Side-chain edits to a minibinder against an M23 peptidase domain protein

A phenylalanine on a loop, next to a glutamate, is the landmark of this site on the Peptidase M23 domain-containing protein from Micrococcales. The site also takes in other loops and a leucine-rich helical stretch near the target's N-terminus. Every structure and binding outcome here is computed, and none is measured.

Target sequence: MMKIFTLLALLLSIGETAFSVPEIWAEPVPYFEVERSFIAPVTAKGSGHRGLDFVVEDDQSVLAPVGGVVTFEGIVVDRSVVTFRTNAGLLVSFEQVCSLVSPGQQITGSKPVGTRCTTHDSFSEHCQKCVHLSVRSEFGYLNPELFLGTLEPSVLKL

Starting binder, 83 residues: MNEEEKVEPLVVIFSAVMAQAKTKEERKEVIENFKKRYGKKYFLLMLLKMFEKFMLSEKAEKISPEELRKELRKIVEEDKKAQ

Folding the sequences together gives this model.
Amino acid sequence: MMKIFTLLALLLSIGETAFSVPEIWAEPVPYFEVERSFIAPVTAKGSGHRGLDFVVEDDQSVLAPVGGVVTFEGIVVDRSVVTFRTNAGLLVSFEQVCSLVSPGQQITGSKPVGTRCTTHDSFSEHCQKCVHLSVRSEFGYLNPELFLGTLEPSVLKL
Amino acid sequence: MNEEEKVEPLVVIFSAVMAQAKTKEERKEVIENFKKRYGKKYFLLMLLKMFEKFMLSEKAEKISPEELRKELRKIVEEDKKAQ
């Protein structure tokens, strides 16, 4: 019988090929360009950047990068937010997006979910045409680029 | 929902959290957190599913079968010594 540590050691000895993220996400806009990358906080209370910022032109819709069910749309403080839960249980949120979808609605990858909302000056201080994308699991925030194929995972052998 | 259907989401989440971890200490913490959260049974089933996905992938063709057998023998022998 194979024990947990034996199987884990085998997976780690194979290296990064065993820990490739198995889910492929679509880019949320054509010509996707990240203006401000995800920055994991050094401590749980550190500042960091819990998502990424990308440019959305005036004539573009924001597309769902992956399918799921819409859990929220509305104004949070001073920004319009759309949130959905993926089939894997991740929470995906767009900020500065006026929703085209409603809570409870099933969405698929590449479905338009909203348009950029220029609603408040404080959110535009770094990029006037940016939308914020965040991904969260029950274990914390994740770098969205891991799912978009623009960042190679770092795996260390034990 | 059967056990395989419950495990597939865990593979996605665990793979992403492990890929984001930058140090051995962070990876050990992730492993312990998943084991504590889901229990040893589902953690083992998740690892088995990850191994199955790897063995069916094109990436498995790049690994020497002799090197894989060597690593398996080494792990099995160390597991026996721990008993």
């Amino acid at each position: 019988m194979m024990k947990i540590f034996t199987l884990l050691a085998l997976l780690l000895s194979i290296g990064e090929t065993a820990f490739s993220v198995p889910e492929i996400w679509a880019e949320p806009v054509p010509y996707f360009e990240v203006e401000r990358s995800f920055i994991a906080p050094v401590t749980a209370k550190g500042s960091g950047h819990r998502g990424l910022d990308f440019v959305v032109e005036d004539d573009q819709s924001v597309l769902a990068p992956v399918g799921g069910v819409v859990t929220f749309e509305g104004i949070v403080v001073d920004r319009s937010v759309v949130t959905f839960r993926t089939n894997a249980g991740l929470l995906v949120s767009f900020e500065q997006v006026c929703s085209l979808v409603s809570p409870g609605q099933q969405i698929t990858g590449s479905k338009p979910v909203g348009t950029r909302c220029t609603t408040h000056d404080s959110f535009s201080e770094h990029c006037q045409k940016c939308v914020h994308l965040s991904v969260r699991s029950e274990f914390g925030y994740l770098n969205p680029e891991l799912f978009l194929g623009t960042l190679e995972p770092s795996v260390l052998k034990l | 929902m059967n056990e395989e259907e419950k495990v597939e989401p865990l593979v996605v989440i665990f793979s992403a959290v492990m890929a984001q971890a930058k140090t051995k200490e962070e990876r050990k913490e992730v492993i312990e957190n998943f084991k504590k959260r889901y229990g040893k049974k589902y953690f083992l089933l998740m690892l088995l599913k990850m191994f199955e996905k790897f063995m069916l992938s094109e990436k498995a063709e790049k690994i020497s079968p002799e090197e894989l057998r060597k690593e398996l023998r080494k792990i099995v022998e160390e597991d026996k010594k721990a008993q």

Binder helices 1 and 2 meet the loop carrying that phenylalanine, target F139, while helices 3 and 5 lie against the leucine-rich stretch. Each step edits the best design so far, called the template, and is compared with it.

Step 1 is F34Y, in binder helix 2, where the phenylalanine rests against target F139. The edit is predicted to impair binding and is dropped. Y34 still meets F139, but binder Y38 loses its contact with that ring, while binder I13 and L68 pick up target L90 and I14, respectively. The added hydroxyl may unsettle the aromatic cluster around F139.

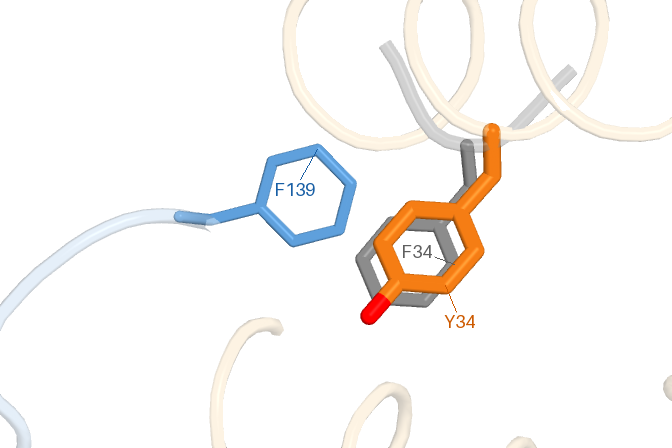
F34Y beside target F139, with the old side chain in gray, the new one in orange and the target in blue. Each close-up shows one of several predicted models, with close polar atoms joined by dashes; the text counts only contacts that most of the models share.

Step 2 makes L48F in helix 3, replacing a leucine that touches target L7. Predicted binding is about the same, so the template keeps L48. The phenylalanine also touches L7, and its extra bulk appears to find no further partner.

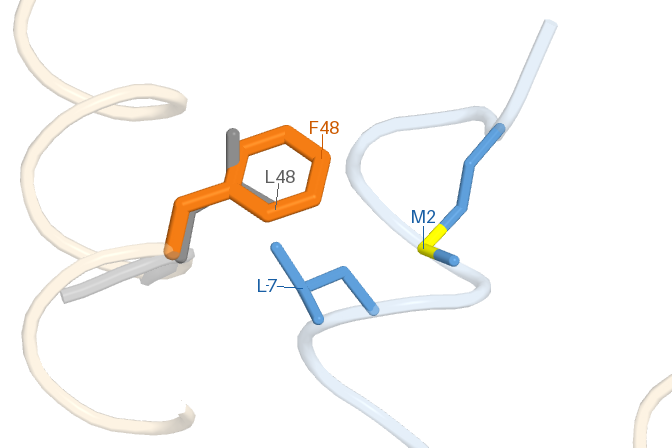
L48F with target M2 and L7.

Step 3 is V12I+N33K. V12, in helix 1, sits against target E23 and A88, and N33, in helix 2, only grazes target F139. The pair is predicted to improve binding and becomes the template. I12 keeps the same partners, and K33 has no steady target contact in this model. The extra carbon of isoleucine may fill the space more snugly, or lysine may favor the helix more than asparagine does, but neither edit is tested alone.

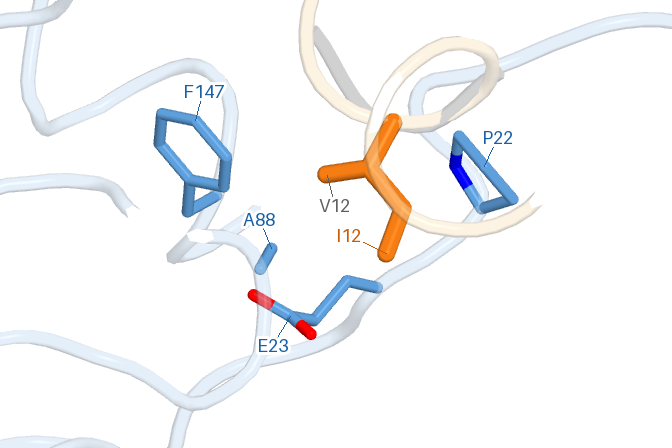
V12I with target P22, E23, A88 and F147.

Step 4 brings V17H to helix 1, where the valine just brushes target L142. This is predicted to improve binding, and H17 joins the template. The histidine hydrogen-bonds to target S137 and lies against F139, G140 and L142. Elsewhere, binder K40 gains contact with target I4. The imidazole probably suits this loop because it offers a flat face for packing and a polar nitrogen for the serine, neither of which valine has.

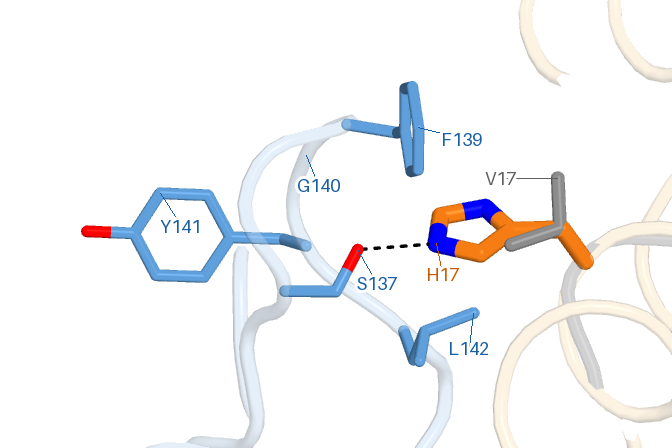
V17H with target S137, F139, G140, Y141 and L142.

Step 5 is E71N+I75K, both in helix 5. E71 has no steady partner on the target, whereas I75 covers target T6, A9 and L10. The predicted effect is neutral, and the template stands. N71 grazes target S13, K75 keeps only A9, and binder K59 loses its packing with target T17. The thinner contacts do not explain the level outcome.

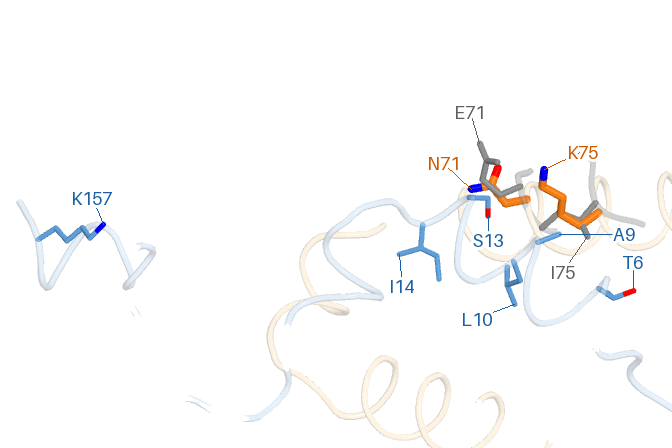
E71N+I75K with target T6, A9, L10 and S13.

Step 6 combines F34M+L72W. F34 lies against target F139, and L72, in helix 5, only skims target L10. Modelled binding hardly moves, and neither edit is kept. M34 holds on to F139, W72 spreads over target M2, T6 and L10, and binder I13 shifts from target L90 to F139. Nonpolar methionine may stand in for phenylalanine better than tyrosine does, although a gain from one edit could be hiding a loss from the other.

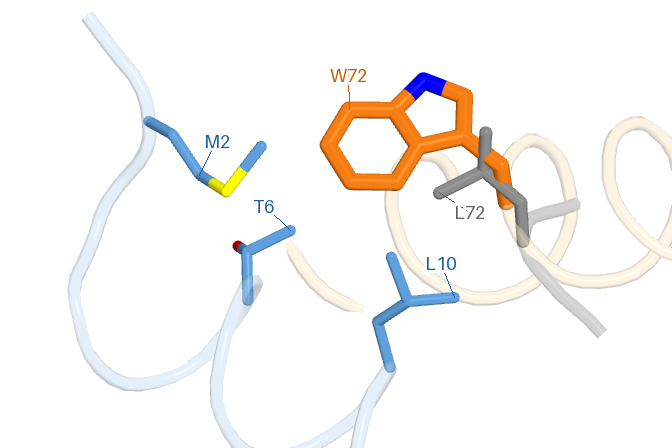
L72W with target M2, T6 and L10.

Step 7 is Q20Y, in helix 1. The glutamine lies against target F38 and L142 and hydrogen-bonds to the backbone of target Y141 and N143. The edit is predicted to impair binding severely, and Q20 stays. Y20 touches target F38, N143, L146 and L151, and binder I12 gains target P22, but the backbone hydrogen bonds are gone. A glutamine amide can donate and accept hydrogen bonds at once, and aromatic packing apparently cannot make up for that pairing.

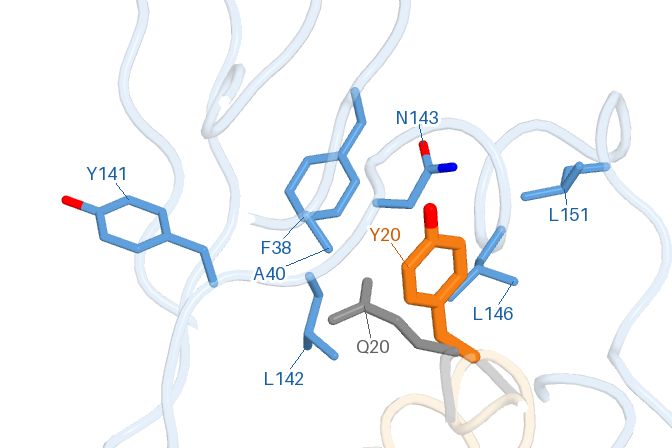
Q20Y with target F38, Y141, L142, N143, L146 and L151.

Step 8 reverses a charge in helix 2 with R37E. The arginine forms a salt bridge with target E138 and leans on both E138 and F139. Binding is predicted to stay much as it is, and the template keeps R37. E37 still touches F139 but puts a negative charge near E138. The salt bridge seems to add little, perhaps because water screens these charges.

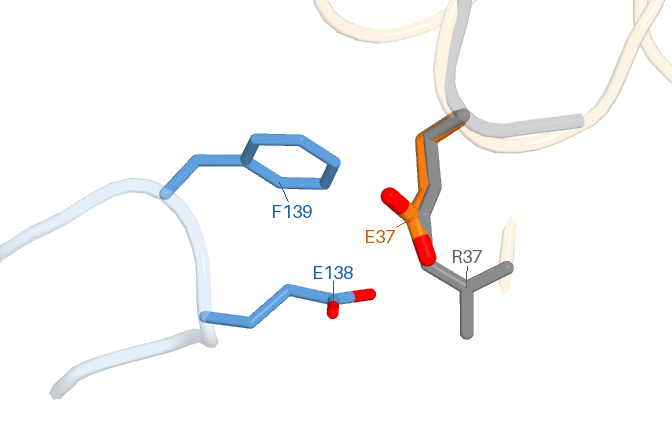
R37E with target E138 and F139.

Step 9 is I75L, at the helix 5 isoleucine that covers target T6, A9 and L10. The prediction is essentially unchanged, so I75 remains. L75 has no steady target contact. Together with step 5, this suggests that the interface depends little on packing at this position.

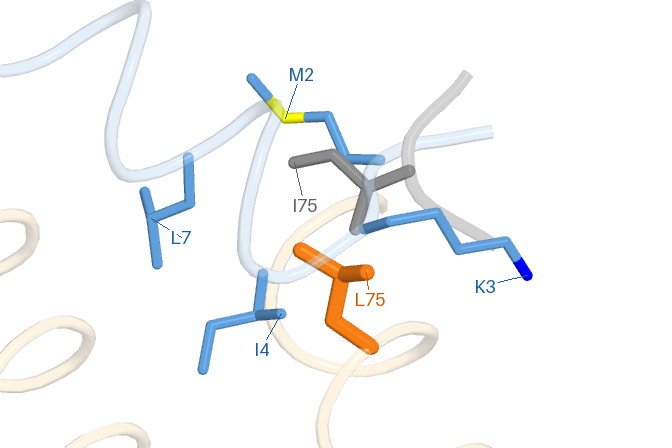
I75L with target M2, K3, I4 and L7, the old binder laid onto the new pose.

Step 10 places T23W in the loop after helix 1, where the threonine makes no lasting contact with the target. Predicted binding holds level, and the edit is set aside. W23 reaches target K157, and binder R27 gains a hydrogen bond to the backbone of target S154. These contacts near the end of the target chain may be too mobile to count for much.

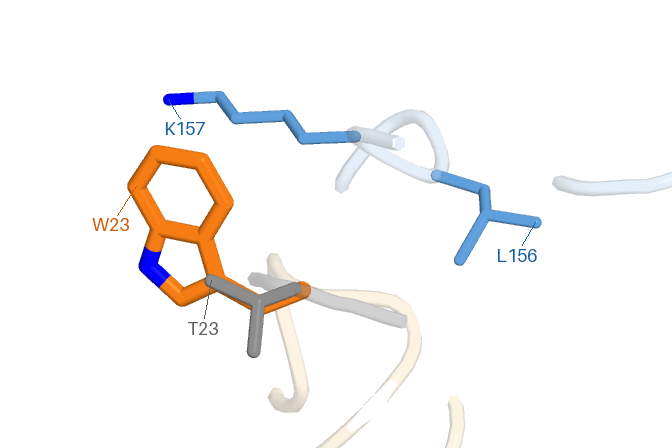
T23W with target L156 and K157.

Step 11 is Q20K, replacing the amide that bonds to the backbone of target Y141 and N143 alongside F38 and L142. It is predicted to impair binding greatly and is discarded. The complex cannot be modelled with confidence, so no new contacts can be read. Lysine can donate hydrogen bonds but cannot accept them, and its charge may be costly so close to the target.

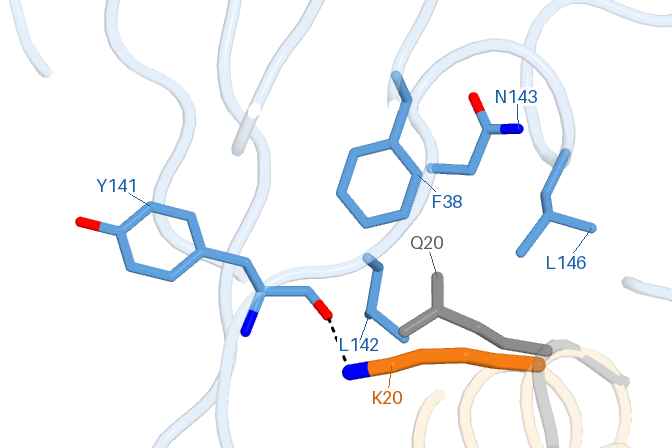
Q20K with target F38, Y141, L142, N143 and L146.

Step 12 is P9M+Q20K. P9, in helix 1, touches target A88, and Q20 again starts out bonded to the target backbone. The pair is predicted to impair binding by a wide margin, leaving the template as it is. Once more the binder has no reliable placement. Q20K alone does as much, so little can be learned about M9.

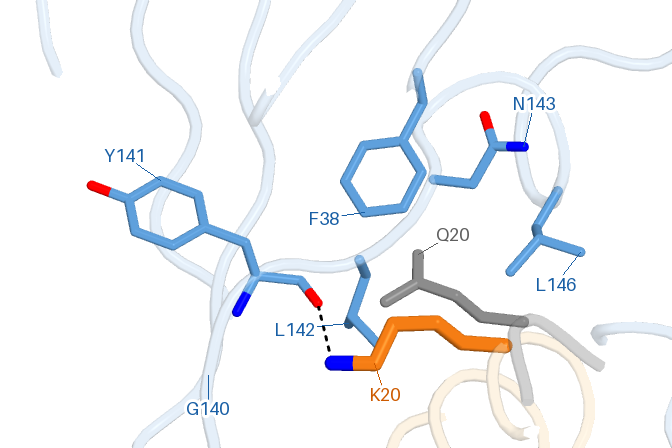
Q20K, from P9M+Q20K, with target F38, G140, Y141, L142 and N143.

Step 13 is Q20K+A82K, joining the same glutamine edit to one at a helix 5 alanine with no steady target contact. It is predicted to impair binding sharply and is not kept. This time the contacts can be read. K20 lies against target F38 and L142 and bonds to the Y141 backbone, but the bond to N143 is missing. K82 finds no steady partner, and binder I12 gains target P22. The variants at position 20 together suggest that the amide's full pairing with the backbone is what matters.

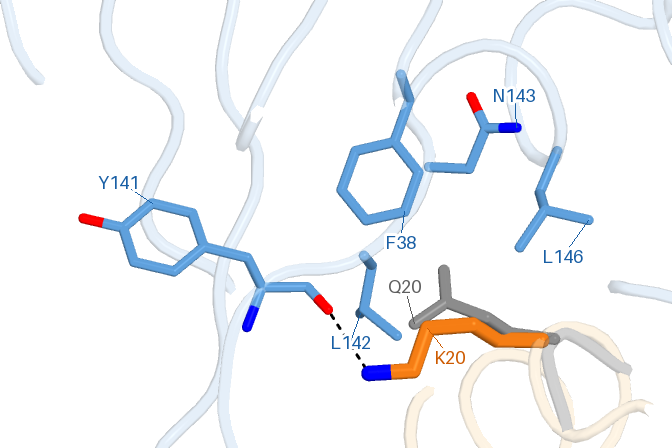
Q20K, from Q20K+A82K, with target F38, Y141, L142, N143 and L146.

Step 14 makes I31L+L48A. I31, in helix 2, touches target L8, and L48 touches target L7. No appreciable change in binding is predicted, and the template stands. L31 keeps L8, while A48 falls out of steady contact. Binder K40, L47 and K59 also lose their packing with target I4, L8 and T17, respectively. This helical face of the target seems tolerant of some lost contact.

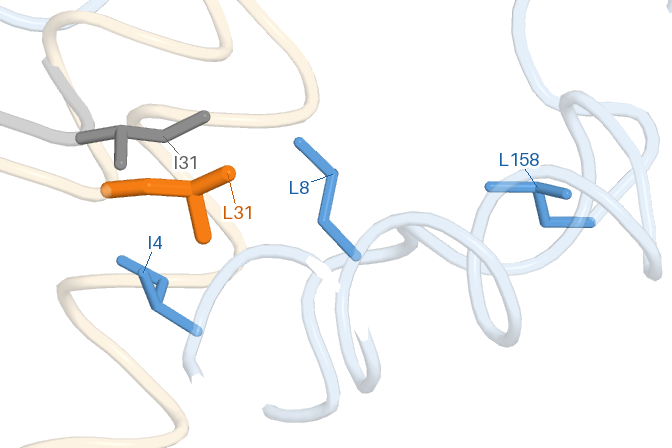
I31L with target I4, L8 and L158.

Step 15 is P9A, at the helix 1 proline resting on target A88. The edit is predicted to improve binding and enters the template. A9 touches the same residue, so the contacts do not account for the gain. Alanine restores the backbone NH that proline lacks, which may steady the helix carrying I12, H17 and Q20.

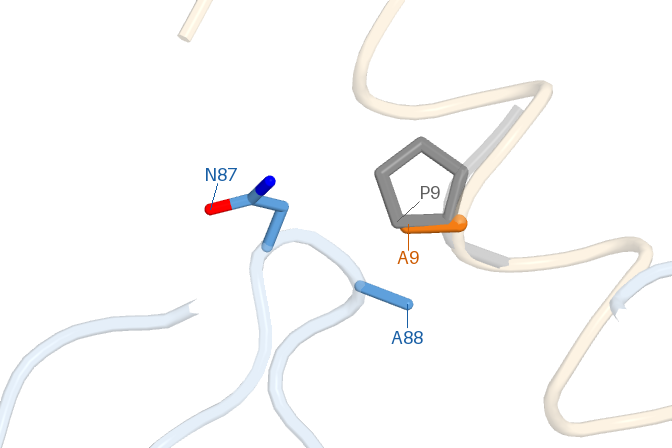
P9A with target N87 and A88.

Step 16 is L48Y, again at the leucine beside target L7. Predicted binding stays level, and L48 is retained. Y48 also meets L7. With phenylalanine, tyrosine and, in a pair, alanine all neutral, this position appears to ask little of its side chain.

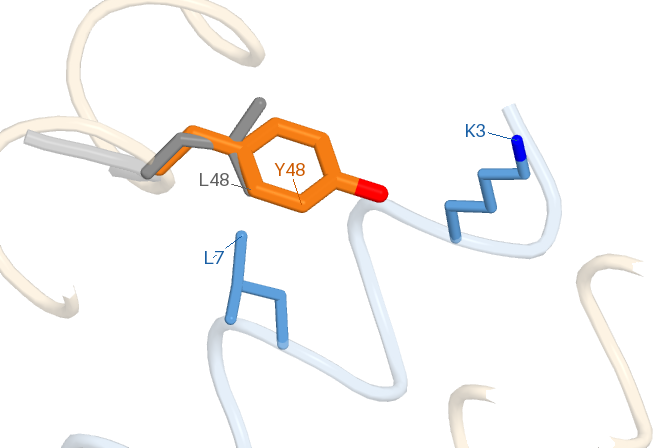
L48Y with target K3 and L7.

The best design is the template from step 15, carrying P9A+V12I+V17H+N33K. Together these edits are predicted to improve binding greatly over the start, and the interface is modelled with confidence. In that model, binder I12 also reaches target P22, and K33 rests against target F139.

Final binder: MNEEEKVEALVIIFSAHMAQAKTKEERKEVIEKFKKRYGKKYFLLMLLKMFEKFMLSEKAEKISPEELRKELRKIVEEDKKAQ

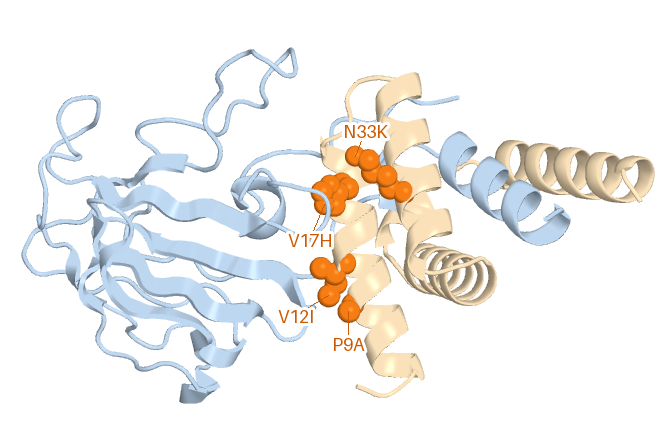
The whole final complex, with the target in pale blue, the binder in pale orange and the side chains that differ from the start as orange spheres.

The predictions favor a binder whose helix 1 makes well-placed hydrogen bonds to the target loop from S137 to N143. That means glutamine at binder position 20 for the backbone of Y141 and N143, and histidine at 17 for S137 and the nonpolar surface beside it. Alanine is preferred to proline at 9, and isoleucine at 12 with lysine at 33 is favored as a pair. Position 34 appears to want a nonpolar side chain against target F139. Binder L47, F51 and F54 cover the target's leucine-rich stretch with hydrophobic side chains, though no step tests them.

The edits to avoid, by these predictions, are tyrosine or lysine at 20 and, less severely, tyrosine at 34. Positions 37, 48 and 75 tolerate the changes tried, and larger aromatics at 23, 48 or, in a pair, 72 bring no predicted gain, even where they touch more of the target.